How can an antibody grip a surface on which greasy side chains, charges and bare backbone lie side by side? That is the problem posed by this site on integration host factor subunit alpha, part of a bacterial DNA-bending protein. Its helices and strands offer hydrocarbon to bury, but glutamates, lysines and a glycine-rich loop lie close by, and polar groups that lose their water generally need new partners.

Target sequence: MTKAELVEIVYEKVGGLSKKESQDIVEAIFDTMKANLKNGEKIKISGFGNFILRDKRPRKGRNPQTGDDIQITARRVLTFRPSQILKAYINDKKAE

Starting antibody Fv: VH: QVQLVQSGAEVKKPGASVKVSCKASGYTFGIYFPHWVRQAPGQRLEWMGWILPLVSFIRYSQKFQDRVTITRDTSTTTAYMELSSLRSEDTAVYYCALRYFDGPENDLAIWGQGTMVTVSS VL: DIVMTQSPDSLAVSLGERATINCKSSQSLFFEKKGKNFLAWYQQKPGQPPNLLIYWASTRASGVPDRFSGSGSGTDFTLTISSLQAEDVAVYYCHQSLTSSPTFGGGTKVEIK

Modelled complex:
């Protein structure tokens, strides 16, 4: 699930927030989770979902034009997994 | 079932500040919005502000924005409302109330017992 | 801010008779994305905090008796108590939560005639 998708859900489900407020809230949530999670840790927000931080290790790749090896650097990836309750809301929304 | 327990009654002089606490008991993790609402004797309900404790995202009433500060302590599931530069017209009962992101009811379903603040010379 | 205007300011009704309270907002309270009007009704008895009666204009909150009903849409809303009981003596407030600066109406005091 992308930030943009989550912003739409927050905007529609909560009500009483502007689109910009929904964007600002979602951004603040992601930034807070990134700052506070360690590799492999997750935070569960009841009725909402899980935030999981994963460190991607360095790996080799290949330049498709030259065939030369290249280094893909380590990076941090934050993943959001919606709860069953939130997934049900998303599925009902898509069916409308 | 969540209950909201507020701090006790206060008597203040004009120009002072008051800080009212609102502790959620029985709370589990989730997205919720504590609101602060006041009511002067015989007067209407007035909304003062709300906070999203997860990230300290706050909205204030235009009327109160220069004098009110809303904060929270996530470790104790407590929200605070501080009103500064008190005047006699600030004498009121101050309520906290909760709105959930994904609760069975929309709007302010859970209210604290209220905190009487009296501002007098 | 959205201005909420209630009428009447006070209302005296005999036991078992119908009480009707009106609320008008300065802007539509209809939220198209949810298909709901973000209008609520609260009951406040003397010395007590407010109690949620109705949300989304017409949905009764849990435990609210069937004699309470909400209706209307857009800018014009009504709370009806179909058969007034003694325990219904209270002040009733409408409340909009369509915006991030929610506002209350001025209240309607309901008494027994």
């Amino acid at each position: 699930m992308t930030k943009a998708e989550l912003v739409e859900i927050v905007y529609e489900k909560v009500g009483g927030l502007s689109k910009k407020e929904s964007q600002d809230i979602v951004e603040a949530i992601f930034d807070t989770m990134k700052a506070n999670l360690k590799n492999g840790e997750k935070i569960k927000i009841s009725g909402f979902g899980n935030f999981i931080l994963r460190d991607k290790r360095p790996r080799k790749g290949r330049n498709p034009q030259t065939g030369d090896d290249i280094q893909i650097t380590a990076r941090r990836v934050l993943t959001f997994r919606p709860s069953q309750i939130l997934k049900a809301y998303i599925n009902d929304k898509k069916a409308e | 079932q969540v209950q909201l327990v507020q701090s006790g009654a206060e008597v203040k002089k004009p120009g002072a500040s008051v800080k009212v606490s609102c502790k959620a008991s029985g709370y589990t993790f989730g997205i919720y919005f504590p609101h602060w609402v006041r009511q002067a004797p015989g007067q209407r309900l007035e909304w003062m502000g709300w906070i999203l404790p997860l990230v300290s995202f706050i909205r204030y009433s235009q009327k109160f924005q220069d004098r009110v500060t809303i904060t929270r302590d996530t470790s104790t599931t407590t929200a605070y409302m501080e009103l500064s530069s008190l005047r006699s017209e600030d004498t009121a009962v101050y309520y906290c109330a909760l709105r959930y992101f994904d609760g069975p009811e929309n709007d302010l379903a859970i209210w604290g017992q209220g905190t009487m603040v009296t501002v007098s010379s | 801010d959205i201005v909420m205007t209630q009428s009447p300011d006070s209302l005296a009704v005999s036991l078992g008779e119908r009480a009707t309270i009106n609320c008008k907002s300065s802007q539509s309270l209809f939220f198209e994305k949810k298909g709901k009007n973000f209008l609520a009704w609260y009951q406040q008895k003397p010395g007590q905090p407010p109690n949620l009666l109705i949300y989304w204009a017409s949905t009764r909150a849990s435990g609210v008796p069937d004699r309470f009903s909400g209706s209307g849409s857009g800018t014009d809303f009504t709370l009806t108590i179909s058969s007034l009981q003694a325990e219904d003596v209270a002040v009733y407030y409408c409340h909009q939560s369509l915006t991030s600066s929610p506002t209350f109406g001025g209240g309607t005091k309901v008494e027994i005639k």

All structures and outcomes here are computed from a model of the interface, not measured. Antibody residues are marked VH or VL and numbered sequentially along each chain, while unmarked residues belong to the target. Each mutant is compared with the working design, the best one up to that point.

What happens with VH p.Phe57Tyr, which adds a hydroxyl to a ring in CDR-H2? Predicted affinity stays about the same. VH Phe57 lies against Glu21, Asp24 and Ile25 on a target helix, and the tyrosine keeps Asp24 and Ile25 while letting go of Glu21. This partly polar patch seems to accept a hydroxyl without rewarding it, and the starting sequence remains the working design.

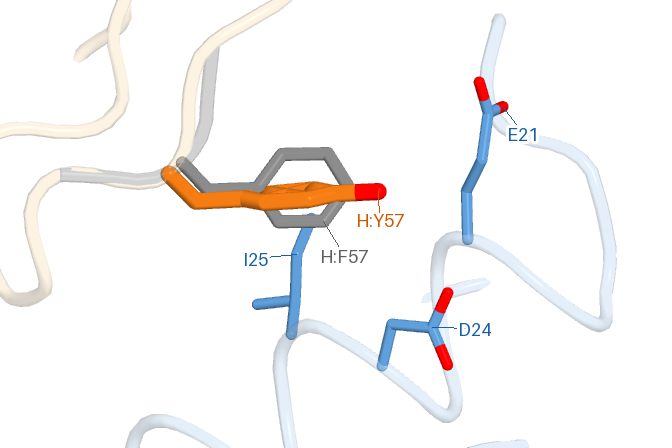
VH p.Phe57Tyr beside Glu21, Asp24 and Ile25, with the old side chain in gray, the new one in orange and target residues in blue. These views use one predicted model apiece and draw its polar contacts as dashes; the discussion ignores those that don't recur across predictions.

How does VH p.Arg99Gly, in CDR-H3, fare? Predicted affinity falls sharply. VH Arg99 hydrogen-bonds to the backbone of Val14 and Gly15, where a target helix runs into a loop. With glycine, the model cannot place the antibody reliably, so there are no new contacts to interpret. The missing bonds need not be the cause: glycine also frees the backbone and leaves an empty space, which may unsettle CDR-H3. The arginine stays.

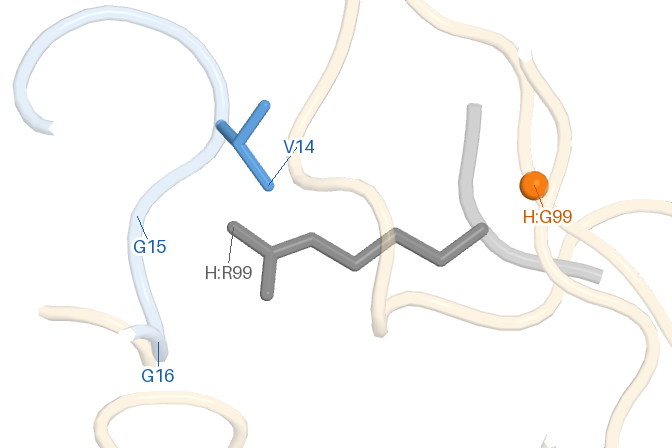
VH p.Arg99Gly with the target's Val14, Gly15 and Gly16.

Does moving a methyl branch matter, as in VH p.Ile31Leu in CDR-H1? This mutant is predicted to bind more tightly. Both isomers rest against Ile45 and Phe48, hydrophobic residues on the target's strands, so the position's own contacts do not explain the gain. Around it, VH Phe29 now reaches Ile45 and VH Asp102 meets Gly47, while VH Phe57 loses Asp24. A small resettling of the loops may be responsible. VH Leu31 enters the working design.

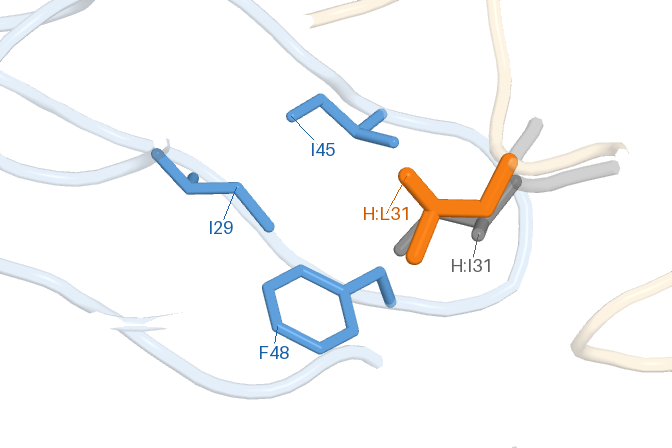
VH p.Ile31Leu with the target's Ile29, Ile45 and Phe48.

What comes of trading an acid for an aromatic ring in CDR-H3, with VH p.Asp102Phe? The calculation has no real preference. The aspartate touches Gly47, whereas the phenylalanine spreads across Ile9, Lys13, Val14, Phe48, Leu86 and Tyr89, a largely nonpolar surface. VH Phe57 also regains Asp24. However, VH Phe29 loses Ile45, VH Leu54 loses Met33 and VH Phe101 loses Lys13. The new ring's gains may simply be offset by what its neighbors give up, and the replacement is not kept.

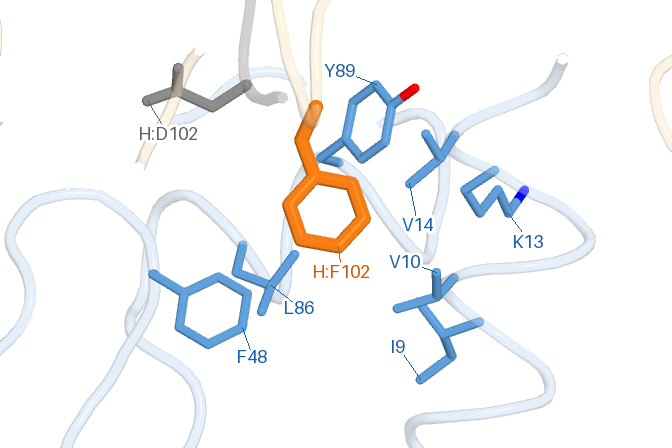
VH p.Asp102Phe among the target's Ile9, Val10, Lys13, Val14, Phe48, Leu86 and Tyr89.

What is the effect of VL p.Lys34Arg, which exchanges one positive side chain for another in CDR-L1? Predicted affinity rises. The lysine hydrogen-bonds to the backbone of Lys13. The arginine preserves that interaction and also lies against Glu12, Lys13 and Tyr89, plausibly because its broad, flat guanidinium group can cover surface while donating hydrogen bonds.

Further hydrogen bonds appear nearby, from the backbone of VH Phe101 to Lys13, from that of VL Lys33 to Lys93, and between the backbones of VL Leu98 and Gly16. VH Phe101 does lose Val10. The working design now carries VL Arg34 along with VH Leu31.

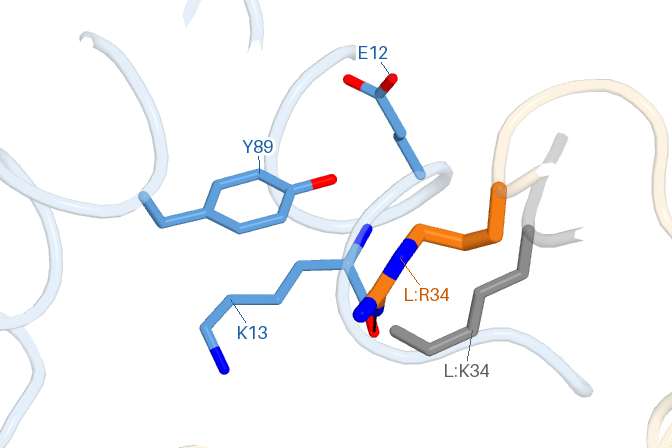
VL p.Lys34Arg with the target's Glu12, Lys13 and Tyr89.

How does a flexible chain compare with the CDR-H2 ring, in VH p.Phe57Met? It comes out behind in the prediction. VH Phe57 now touches Glu21 and Ile25, while methionine touches Asp24 and Ile25, and VH Phe101 recovers Val10. Tyrosine had the same partners as methionine without a penalty, so the loss of Glu21 is a poor explanation. More likely, a rigid, flat ring suits this helix face better. Phenylalanine is retained.

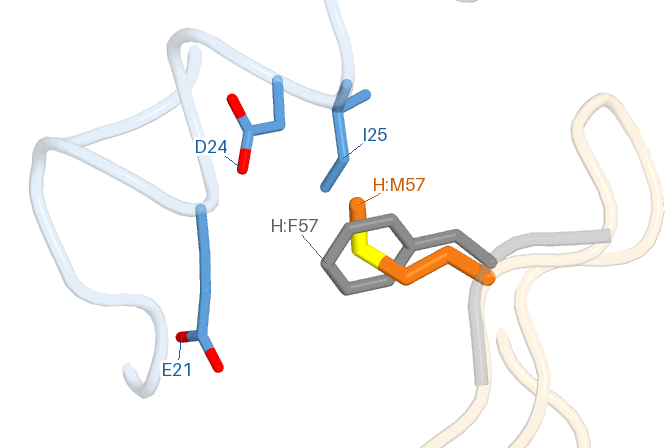
VH p.Phe57Met with the target's Glu21, Asp24 and Ile25.

What does a side chain do in place of the CDR-H1 glycine, in VH p.Gly30Leu? The mutant is predicted to bind more weakly. The glycine only grazes Ile45 and Ser46, and the leucine finds no lasting partner. Next door, VH Phe29 loses its hold on Ile43 and Ile45 and its backbone hydrogen bond with the backbone of Ser46. Glycine's small size or backbone freedom probably lets this loop approach the target's strand, and it remains in the working design.

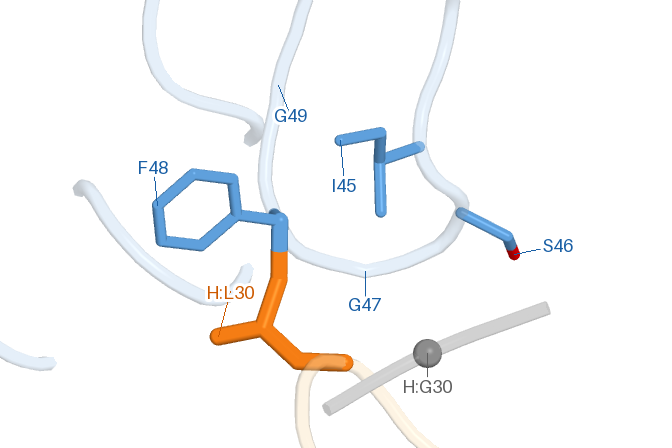
VH p.Gly30Leu, with the old antibody laid onto the new pose, near the target's Ile45, Ser46, Gly47, Phe48 and Gly49.

And a charge at the next position, VH p.Leu31Arg? Predicted affinity is far lower. The leucine covers Ile45 and Phe48, but the arginine leaves both and touches Ser46 instead. VH Phe29 again parts from Ile43, Ile45 and the Ser46 backbone, although VH Phe57 picks up Asp24. A charged group is costly to bury against hydrocarbon, and in avoiding that patch it appears to pull CDR-H1 out of place. The replacement is discarded.

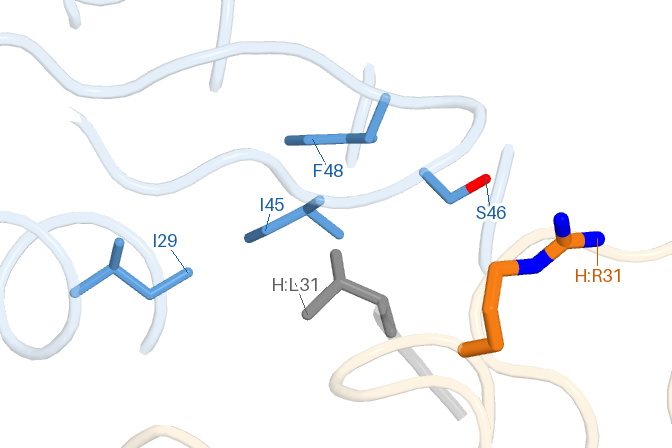
VH p.Leu31Arg with the target's Ile29, Ile45, Ser46 and Phe48.

What does VH p.Phe57Tyr do now that VH Leu31 and VL Arg34 are present? Predicted affinity is again essentially unchanged. The ring trades Glu21 for Asp24 and keeps Ile25. Elsewhere, the hydrogen bonds from VH Arg99 to Gly15 and from VL Leu98 to Gly16 disappear without evident cost. Either aromatic ring seems to serve in both backgrounds, and the working design keeps phenylalanine.

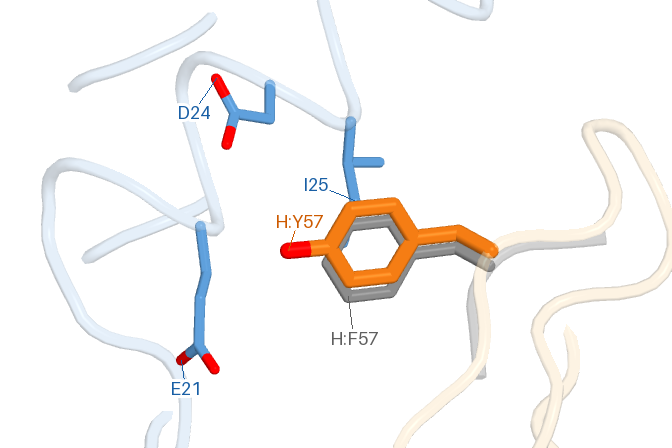
VH p.Phe57Tyr in the updated background, with the target's Glu21, Asp24 and Ile25.

How does CDR-L1 respond to VL p.Gly35Asn? The mutant finishes about level in the prediction. Neither glycine nor asparagine makes a persistent contact with the target, although the position directly follows VL Arg34. Asparagine can adopt some of the backbone shapes typical of glycine, which may help explain the tolerance. The replacement is not carried forward.

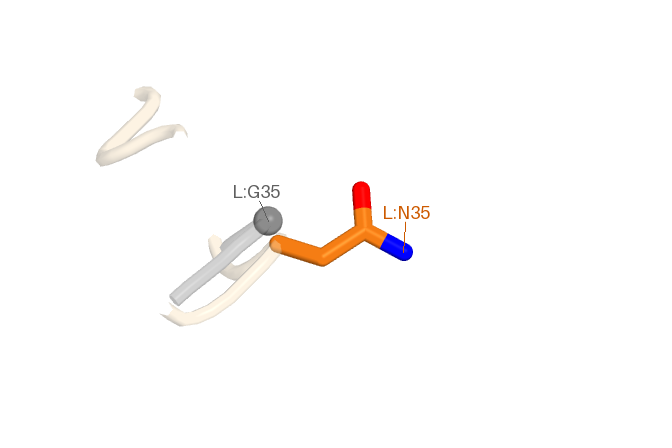
VL p.Gly35Asn, with no target residue close enough to be drawn.

What follows from VH p.Phe101Asp, which puts a short acid in place of a CDR-H3 ring? The calculation disfavors it. VH Phe101 nestles against Lys13, Val14, Phe48 and Leu86, and its backbone hydrogen-bonds to Lys13. The aspartate keeps no stable contact with the target. VH Asp102 also leaves Gly47, and the bond between VL Leu98 and Gly16 is lost. Despite the nearby lysine, this pocket is mostly hydrocarbon and probably offers little to a small, strongly hydrated side chain. The ring stays.

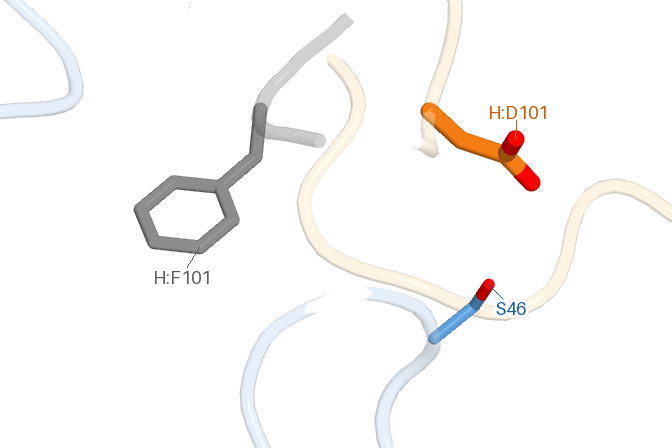
VH p.Phe101Asp, with the old antibody laid onto the new pose, near the target's Ser46.

What about a small amide in CDR-H3, with VH p.Arg99Asn? Predicted affinity hardly moves. The arginine's hydrogen bonds to the Val14 and Gly15 backbone vanish, and asparagine forms no enduring contact in their place. VH Phe29 also loses Ile43, and VL Leu98 loses its bond to Gly16. The arginine's bonds therefore look dispensable. The earlier glycine result more plausibly reflects the loop's need for a side chain, though that mutant had a different background. The working design is unchanged.

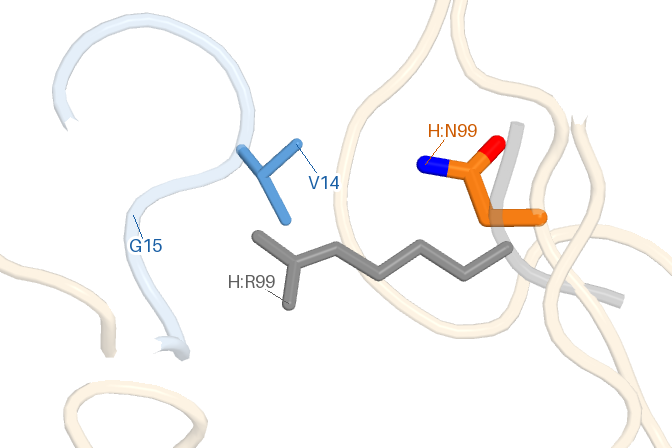
VH p.Arg99Asn with the target's Val14 and Gly15.

What happens on restoring the original CDR-H1 residue, with VH p.Leu31Ile? The mutant is predicted to bind about as tightly as the working design. Isoleucine covers Ile45 and Phe48 just as leucine does, while VH Leu54 gains Ile45 and VH Phe101 gains Val10. Leucine's earlier advantage thus does not show up alongside VL Arg34. The safer inference is that the position needs a branched hydrophobic side chain, with the choice of isomer depending on context. Leucine is retained.

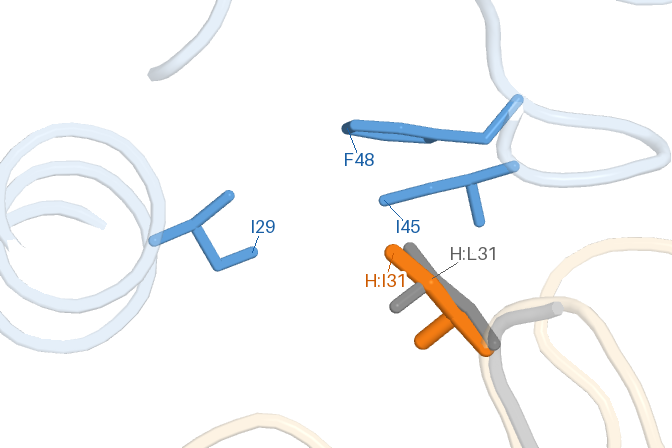
VH p.Leu31Ile with the target's Ile29, Ile45 and Phe48.

Does exchanging a polar side chain for a nonpolar one in CDR-L3, VL p.Ser97Val, change anything? Predicted affinity is much the same. Serine and valine both merely brush Gly15 and Gly16 in the target loop. With so little contact, the valine presumably has almost nothing to bury against, and the serine stays.

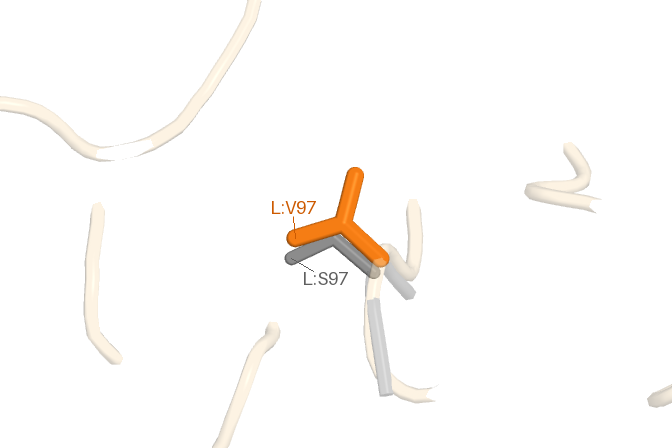
VL p.Ser97Val, with no target residue near enough to be shown.

How does the design respond to a hydroxyl on the CDR-H3 ring, in VH p.Phe101Tyr? Predicted affinity falls. Tyrosine still meets Lys13, Val14 and Phe48, but it lacks the phenylalanine's contact with Leu86 and backbone hydrogen bond to Lys13. VL Arg34 also loses Tyr89, and VL Leu98 its bond to Gly16. The hydroxyl may be too bulky or too polar for this pocket, in contrast to the more accommodating surface under VH Phe57. The replacement is not adopted.

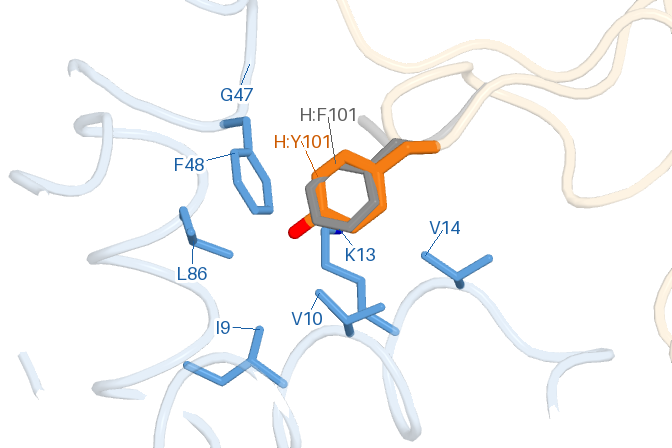
VH p.Phe101Tyr among the target's Ile9, Val10, Lys13, Val14, Gly47, Phe48 and Leu86.

The best design overall combines VH p.Ile31Leu with VL p.Lys34Arg. Its predicted affinity is higher than that of the starting antibody, and its modelled interface is moderately confident.

Final sequence: VH: QVQLVQSGAEVKKPGASVKVSCKASGYTFGLYFPHWVRQAPGQRLEWMGWILPLVSFIRYSQKFQDRVTITRDTSTTTAYMELSSLRSEDTAVYYCALRYFDGPENDLAIWGQGTMVTVSS VL: DIVMTQSPDSLAVSLGERATINCKSSQSLFFEKRGKNFLAWYQQKPGQPPNLLIYWASTRASGVPDRFSGSGSGTDFTLTISSLQAEDVAVYYCHQSLTSSPTFGGGTKVEIK

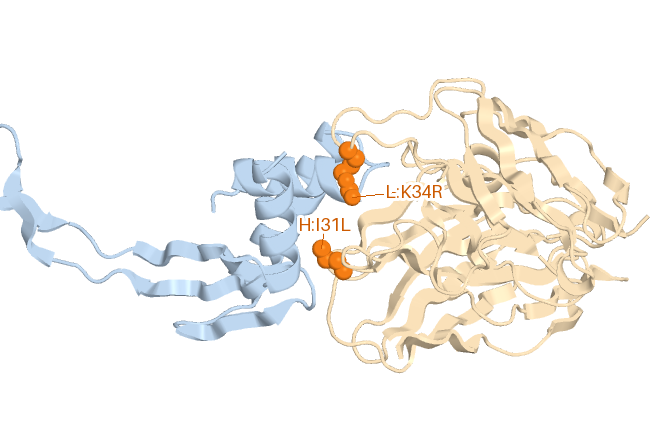
The whole final complex, with the target in pale blue, the antibody in pale orange and the side chains that differ from the start as orange spheres.

What, then, does this target want from a binder? The predictions favor nonpolar side chains on its hydrophobic patches: leucine or isoleucine at VH 31 against Ile45 and Phe48, and phenylalanine at VH 101 against Val14, Phe48 and Leu86. They favor glycine at VH 30, beside the VH Phe29 contact with the strand, and an aromatic ring at VH 57 over Ile25. At the polar edge around Glu12, Lys13 and Tyr89, they prefer arginine to lysine at VL 34.

The modelled interface also rests on positions that are never varied. VH Trp50, Leu52, Leu54 and Val55 together cover Leu17, Ile25, Ala28 and Ile29, VH Arg59 forms a salt bridge with Glu21, VL Phe31 lies along Tyr11 and Glu12, and VL Ser100 hydrogen-bonds to Gly16 and Glu21.

The replacements tried at VH 102, VL 35 and VL 97 make little predicted difference, as does asparagine at VH 99. The calculations argue most strongly against arginine at VH 31 and glycine at VH 99, and also against leucine at VH 30, methionine at VH 57, and either a charge or an added hydroxyl at VH 101.